Scientist: The target is protein N-terminal glutamine amidohydrolase from Mycena: MLDPPSPPETVYTPFYCEENIYLLCEAFIAQQEDASVIIVSNELKTVALWNQKLSESVVVWDYHVVLLVRSRDQQHWIYDFDTRLPFPCLMQDYLSHTFREDVRSSYQSVFRIVPGPIFVEHFASDRSHMLTDASDSNSGSEASSIQTYRSPPPSHSPIRGKNARVANNLMRSFVCMIPSDETFGYVNDLRAMIDIAET

The starting design is an 83-residue minibinder: MSVKEKVREAFREIAEEFKENGFEELAESYSDEVLDKIIEMMENDKEMSLEKIRKYLSSGHRPGGSEELEKLLMKLVKKSKEN

Backbone model:
Amino acid sequence: MLDPPSPPETVYTPFYCEENIYLLCEAFIAQQEDASVIIVSNELKTVALWNQKLSESVVVWDYHVVLLVRSRDQQHWIYDFDTRLPFPCLMQDYLSHTFREDVRSSYQSVFRIVPGPIFVEHFASDRSHMLTDASDSNSGSEASSIQTYRSPPPSHSPIRGKNARVANNLMRSFVCMIPSDETFGYVNDLRAMIDIAET
Amino acid sequence: MSVKEKVREAFREIAEEFKENGFEELAESYSDEVLDKIIEMMENDKEMSLEKIRKYLSSGHRPGGSEELEKLLMKLVKKSKEN
């Protein structure tokens, strides 16, 4: 078994998984690696993941984004910046230790798989999903209604792929698990993901 | 009912929901004891923020997976800074 593709220099901002993975995907594509982006979510946006750095047990995400790279020896590797598992991790090991089939449907994960070049070309986020209505009462005027980020944003500019027709399609085109003419890639349940890992 | 009391009721509801779904360790993060500690932290740290609370709770984007709890915690943080 060959070593997994070495990750290039990585950029990590907590809670901005889609942007962290965008940059990693872009770097691997530049190295001609076979990369695909996996968006994990469900209808209620309550997916349960284990072995995440944020908790010793389970973390409930509204969505999560990881990278799949198929190495030249046909091994499938998962790059998840937020996992306690190795970075990267064999897909079979990642799936078996991160997701459980014996949870209620409201916590079960659904997986969107997007070819890396398509993701890099079409993805865009203006980070509006991370804004809050946090007013600073210092001023006591109409200027006191200020939005702030739930978590400090990355230092790099908001991402807009070269063929993105909008400034923000994160939720509509990638996190939403209902296929439409506005979505990319295809959608799997956990069993289908396990089948991929076994090929 | 005060914001603090509303937060406590939300913690209890979320903890019960997590227990019913078999997430016992996650439910423990929403105990009365954990909330008391968070309140103590707010009284001792004028720079307290939702981000720090979220990290202390070891949660994803939203505490307890709950938009309602997130809104309540934001109100509680704002109120603590006014005092």
């Amino acid at each position: 078994m060959l070593d997994p593709p070495s990750p290039p220099e990585t950029v990590y901002t907590p809670f901005y998984c889609e942007e962290n993975i965008y940059l990693l995907c872009e770097a691997f594509i530049a190295q001609q690696e076979d990369a695909s982006v996996i968006i994990v979510s469900n209808e209620l946006k309550t997916v349960a993941l284990w072995n995440q750095k944020l908790s010793e047990s389970v973390v409930v995400w509204d969505y999560h984004v990881v990278l799949l790279v198929r190495s030249r020896d046909q091994q499938h590797w998962i790059y998840d910046f937020d996992t306690r598992l190795p970075f990267p991790c064999l897909m079979q090991d990642y799936l078996s230790h991160t997701f459980r089939e014996d949870v209620r449907s409201s916590y079960q994960s659904v997986f969107r798989i997007v070819p890396g070049p398509i993701f890099v070309e079409h993805f865009a986020s203006d980070r509006s999903h991370m804004l809050t209505d946090a007013s600073d009462s210092n001023s006591g005027s109409e200027a006191s209604s200020i939005q702030t980020y739930r978590s400090p944003p990355p230092s790099h500019s908001p991402i807009r792929g070269k063929n993105a027709r909008v400034a923000n399609n994160l939720m509509r085109s990638f996190v939403c698990m209902i296929p439409s003419d506005e979505t990319f890639g295809y959608v799997n349940d956990l069993r289908a993901m396990i089948d991929i890992a076994e090929t | 009912m005060s914001v603090k009391e509303k937060v406590r009721e939300a913690f209890r509801e979320i903890a019960e929901e997590f227990k019913e779904n078999g997430f016992e360790e996650l439910a423990e993060s929403y105990s009365d004891e954990v909330l008391d500690k968070i309140i103590e932290m707010m009284e001792n740290d004028k720079e307290m923020s939702l981000e720090k609370i979220r990290k202390y709770l070891s949660s994803g984007h939203r505490p307890g997976g709950s938009e309602e709890l997130e809104k309540l915690l934001m109100k509680l943080v704002k109120k603590s800074k006014e005092n």

Where do they meet?

Colleague: Binder helix 1 and the following loop lie against target Trp50, Val58, Arg104 and Tyr107. The binder loop after helix 4 reaches target Phe15 and Trp61 through Tyr63, while helices 4 and 5 meet target Arg150. All structures and binding outcomes here are computed predictions, not measurements.

Scientist: Does changing binder Ser58 to Gly leave binding intact?

Colleague: Yes, and predicted binding improves. Serine hydrogen-bonds to the backbone of target Leu54, whereas glycine only grazes that region. The loop may settle more comfortably with glycine's flexibility. This mutant becomes the incumbent, the design carried forward.

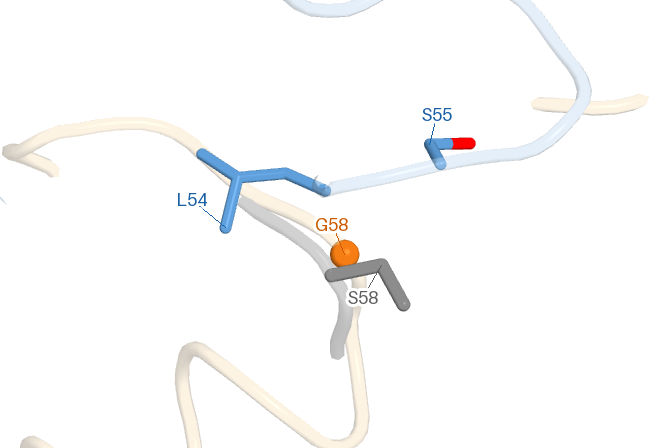
Ser58 to Gly near target Leu54 and Ser55, with the old side chain gray, the new orange and the target's residues blue. Each close-up shows one of several predicted models, with close polar atoms joined by dashes; only those that persist from model to model count as bonds in the text.

Scientist: Would you expect Gly60 to His to help engagement?

Colleague: No, it should hinder it badly. Glycine sits lightly against target Phe15, Leu54 and Val59 through Trp61. With histidine no reliable pose emerges, perhaps because the loop cannot accommodate a side chain here.

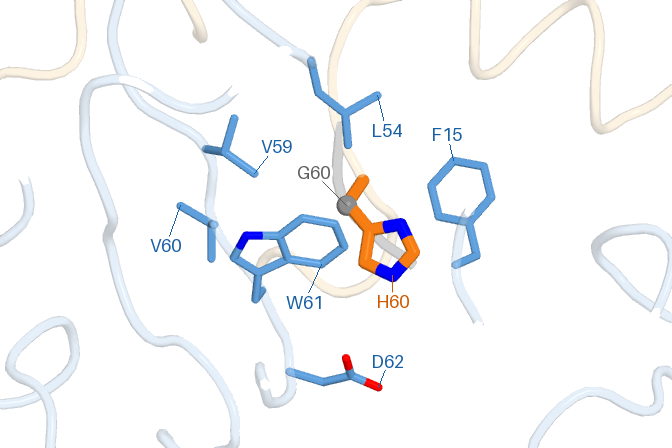
Gly60 to His near target Phe15, Leu54 and Trp61.

Scientist: Would Asn21 to Ala bind any differently from the incumbent?

Colleague: Yes, more strongly in the prediction, so we keep it. Asparagine rests against target Arg104 and Tyr107. Alanine retains only the tyrosine contact, apparently freeing the arginine for its new salt bridge with binder Glu17.

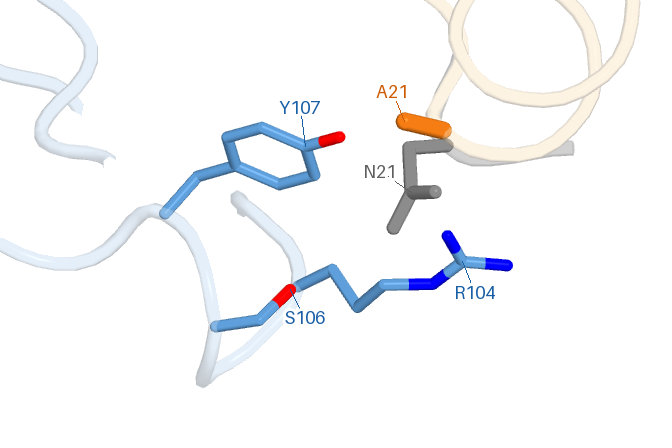
Asn21 to Ala beside target Arg104 and Tyr107.

Scientist: Is the effect of Leu26 to Val plus Gly60 to Phe on affinity positive, negative, or null?

Colleague: Strongly negative, as modelled. Leucine contacts target Val58 in the incumbent, but the mutant has no dependable placement. This pair alone cannot tell us which change is responsible.

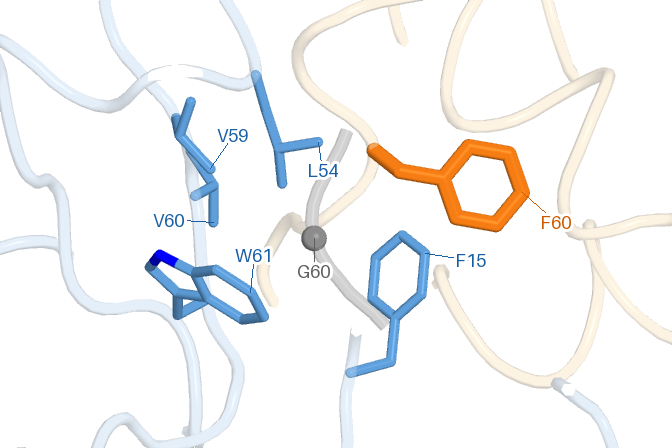
Gly60 to Phe, overlaid on the earlier pose, near target Phe15 and Trp61.

Scientist: Does Phe23 to Tyr leave binding intact?

Colleague: No, predicted binding suffers greatly. Phenylalanine nestles among target Ala48, Trp50, Val58 and Tyr107. Tyrosine loses the Ala48 contact, and binder Glu17 loses its salt bridge. The hydroxyl probably suits this greasy pocket poorly.

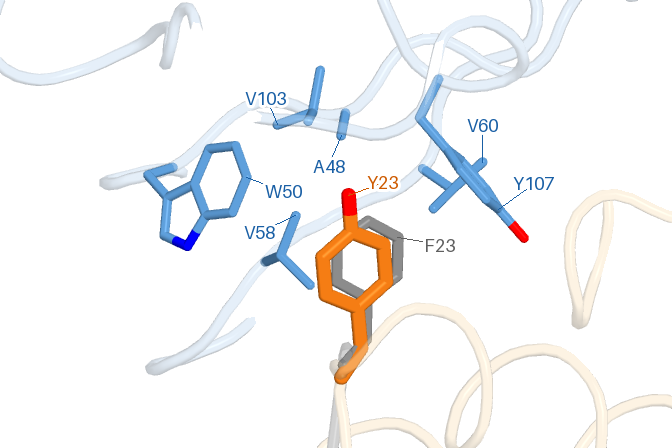
Phe23 to Tyr among target Ala48, Trp50, Val58 and Tyr107.

Scientist: Should Arg62 to Lys help the binder engage?

Colleague: No, computed engagement seems unaffected, so arginine stays. Its hydrogen bond to the backbone of target Lys45 gives way to lysine lying against target Arg150, where packing may offset charge repulsion.

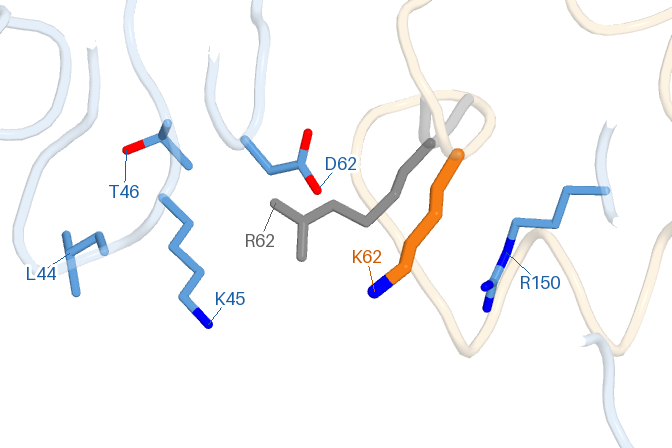
Arg62 to Lys with target Lys45 and Arg150.

Scientist: Would Gly60 to Ile alter binding?

Colleague: Yes, it is predicted to be far weaker. Isoleucine finds no lasting contact, the binder shifts, and its Arg54 and His61 both lose hold of target Phe15. A branched side chain may distort the loop.

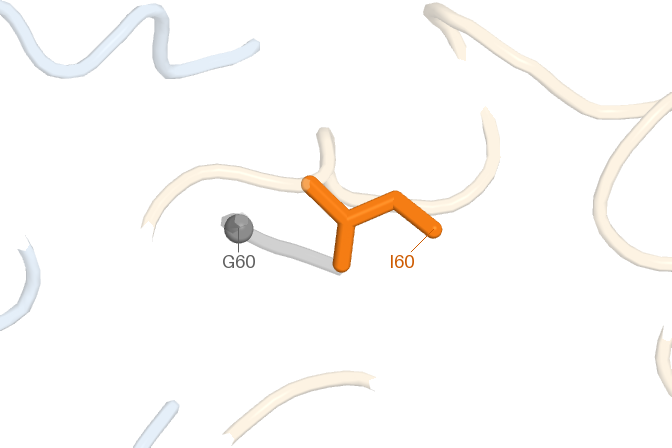
Gly60 to Ile, with the old binder overlaid on the new pose.

Scientist: Is Phe18 to Ile positive, negative, or null for affinity?

Colleague: Sharply negative in the prediction. Phenylalanine lies against target Val60 and Tyr107, while isoleucine hardly reaches the tyrosine. Binder Glu17 also loses its links to target Arg104 and Tyr107, suggesting that the ring seats this part of helix 1.

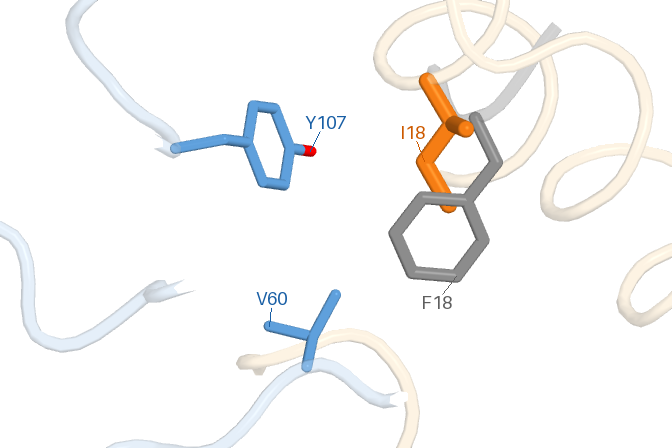
Phe18 to Ile beside target Val60 and Tyr107.

Scientist: Does binding hold up with Ala21 to Asp?

Colleague: No, modelled binding is much poorer. Aspartate gains a salt bridge to target Arg104 and a hydrogen bond to target Tyr107, but binder Glu17 loses those very interactions. The new acid seems to displace its neighbour.

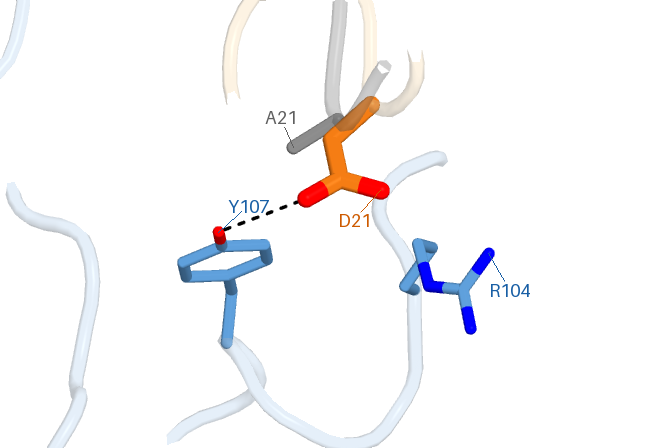
Ala21 to Asp beside target Arg104 and Tyr107.

Scientist: Would you expect Glu82 to Asn to help?

Colleague: No, predicted engagement is about the same, and the incumbent stands. Neither residue, at the end of helix 5, keeps a contact with the target.

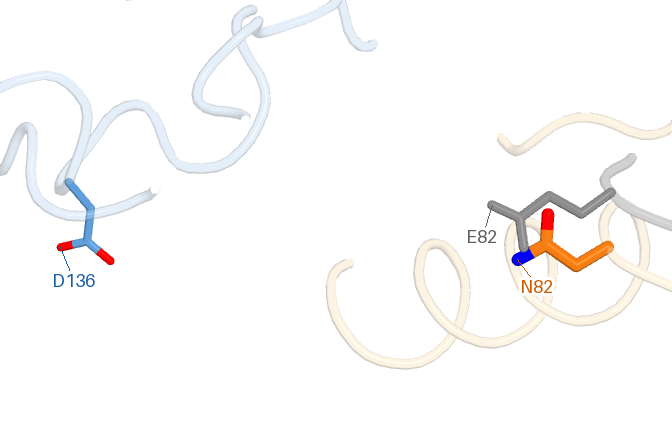
Glu82 to Asn with target Asp136.

Scientist: Would a mutant with Val3 to Ile and Lys75 to Glu bind differently?

Colleague: Yes, more strongly as computed, and both changes carry forward. Neither position steadily touches the target before or after, though binder Arg62 now rests against target Asp62. The contacts don't clearly explain the gain, and neither change can be credited alone.

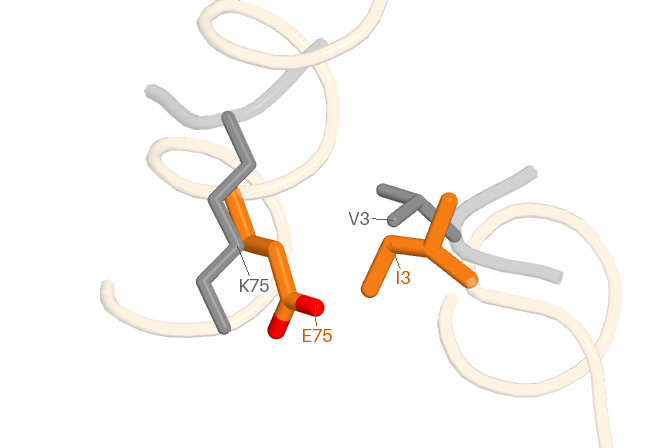
Val3 to Ile and Lys75 to Glu on the binder.

Scientist: Is the effect of Ala21 to Arg positive, negative, or null?

Colleague: Very negative for predicted affinity. Alanine tucks against target Tyr107, but arginine yields no trustworthy pose. Its bulk, or its positive charge near target Arg104, could be the reason.

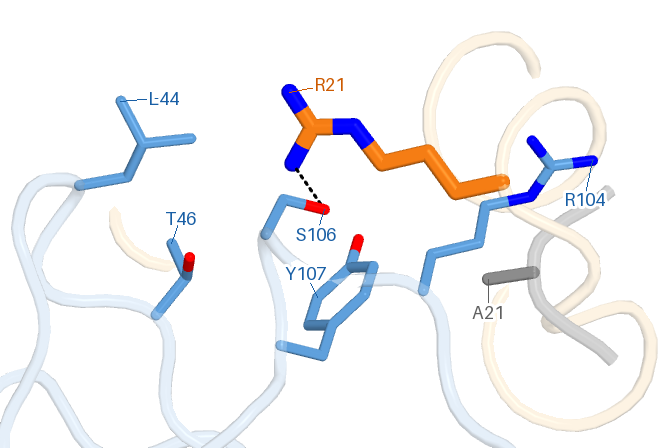
Ala21 to Arg near target Arg104 and Tyr107.

Scientist: Does His61 to Lys preserve binding?

Colleague: No, it impairs predicted binding. Histidine fits among target Phe15, Trp61, Asp62 and Tyr63, hydrogen-bonding to Asp62 and the Phe15 backbone. Lysine forms a salt bridge with that aspartate and a hydrogen bond with the tyrosine, but gives up the backbone bond and tryptophan contact. Charge apparently cannot replace the ring's fit.

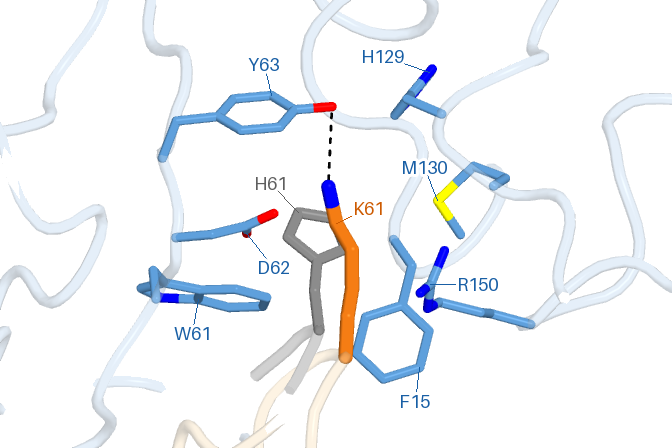
His61 to Lys among target Phe15, Trp61, Asp62 and Tyr63.

Scientist: Would you expect Gly60 to Phe alone to help?

Colleague: No, it should hinder engagement severely. The ring gains packing against target Trp61, but binder Arg54 ends up beside the similarly charged target Arg150. Bulk again seems to disturb the loop. This change could account for the earlier paired result, leaving Leu26 to Val unresolved.

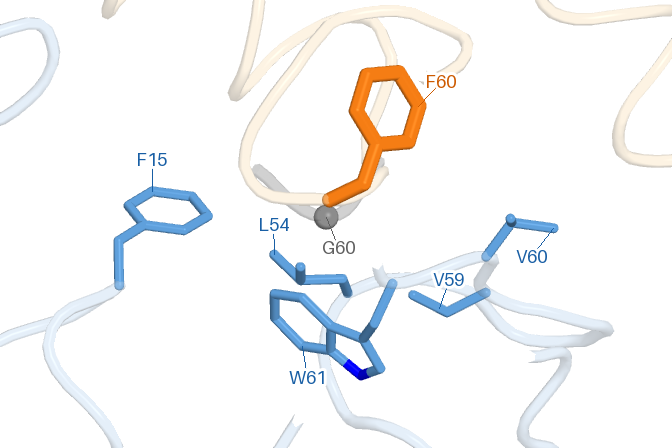
Gly60 to Phe near target Phe15, Val60 and Trp61.

Scientist: Would Glu17 to Leu with His61 to Tyr bind any differently?

Colleague: Yes, far more weakly by prediction, with no convincing pose. The changes remove both the acid that holds target Arg104 and Tyr107 and the histidine that bonds to target Phe15 and Asp62, so their effects cannot be separated.

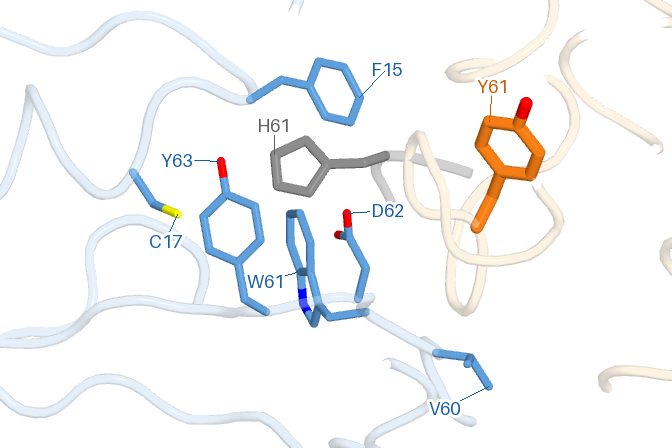
His61 to Tyr, overlaid on the earlier pose, near target Phe15 and Asp62.

Scientist: Is Arg62 to Asn positive, negative, or null?

Colleague: Essentially null for computed affinity, so arginine remains. In the incumbent it forms a salt bridge with target Asp62, whereas asparagine only brushes target Val60 and Asp62. That bridge appears dispensable.

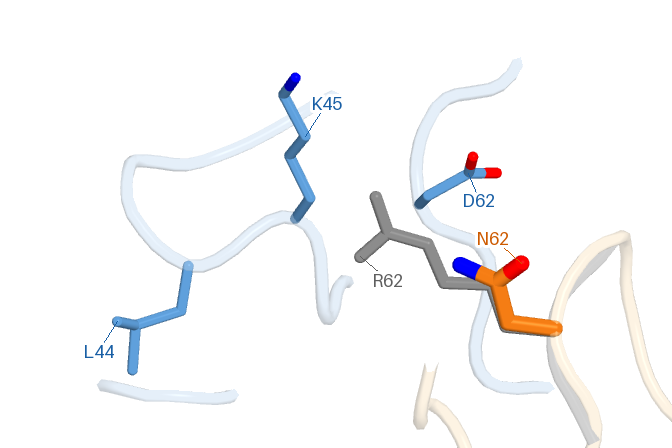
Arg62 to Asn near target Lys45 and Asp62.

Scientist: Does Phe18 to Glu leave binding intact?

Colleague: No, predicted binding falls steeply, and the binder's placement becomes uncertain. Replacing the ring with a charge against target Val60 and Tyr107 probably sacrifices hydrophobic packing.

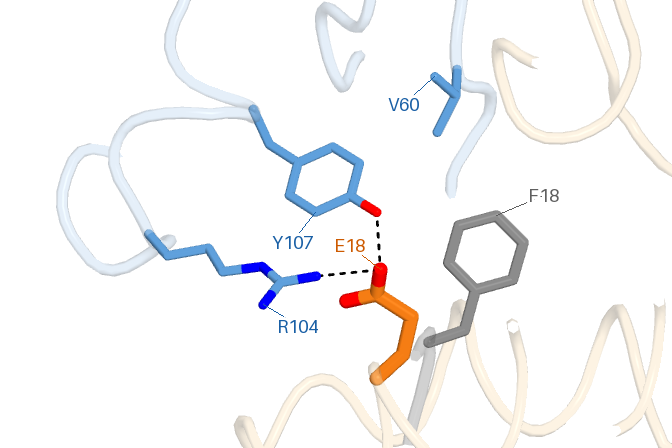
Phe18 to Glu near target Val60, Arg104 and Tyr107.

Scientist: Should Phe18 to Tyr with Ala21 to Asn help engagement?

Colleague: No, the pair is expected to hinder it. Tyrosine only skims target Val60 and Tyr107, where phenylalanine packs. Asparagine keeps alanine's contact with target Tyr107, but binder Glu17 loses its salt bridge. Either change could contribute.

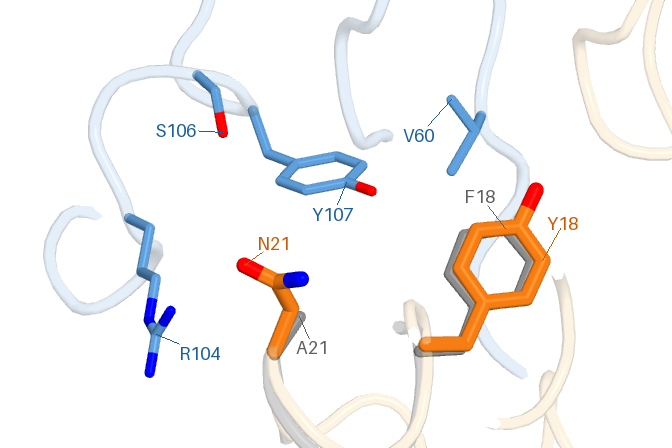
Phe18 to Tyr and Ala21 to Asn near target Val60, Arg104 and Tyr107.

Scientist: Which design is best overall?

Colleague: The one carrying Val3 to Ile, Asn21 to Ala, Ser58 to Gly and Lys75 to Glu. It is predicted to bind far better than the start, with a confidently modelled interface. Its sequence is: MSIKEKVREAFREIAEEFKEAGFEELAESYSDEVLDKIIEMMENDKEMSLEKIRKYLGSGHRPGGSEELEKLLMELVKKSKEN

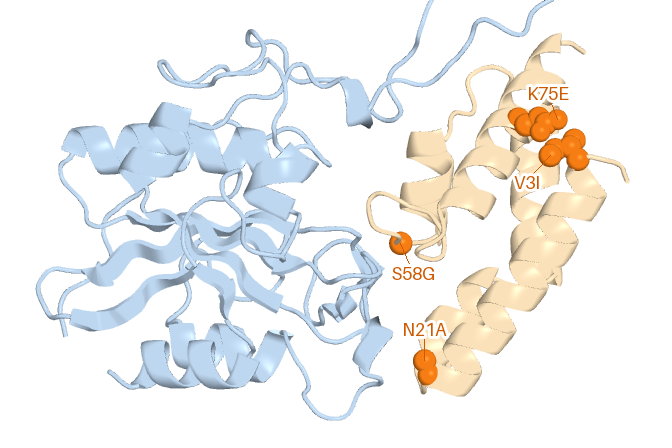
The final complex, with the target pale blue, the binder pale orange and side chains differing from the start as orange spheres.

Scientist: What does this target want from a binder?

Colleague: The predictions favor phenylalanine at binder positions 18 and 23, against the hydrophobic surface around target Tyr107. They favor a small alanine at 21, leaving binder Glu17 to pair with target Arg104. In the loop after helix 4, they favor glycine at 58 and 60, and histidine at 61 bonding to target Phe15 and Asp62. Binder Ile3 and Glu75 help as a pair, while positions 62 and 82 tolerate the changes tried.

They argue against bulk at binder position 60, a charge at 21, a hydroxyl at 23, and giving up the ring at 18 or 61.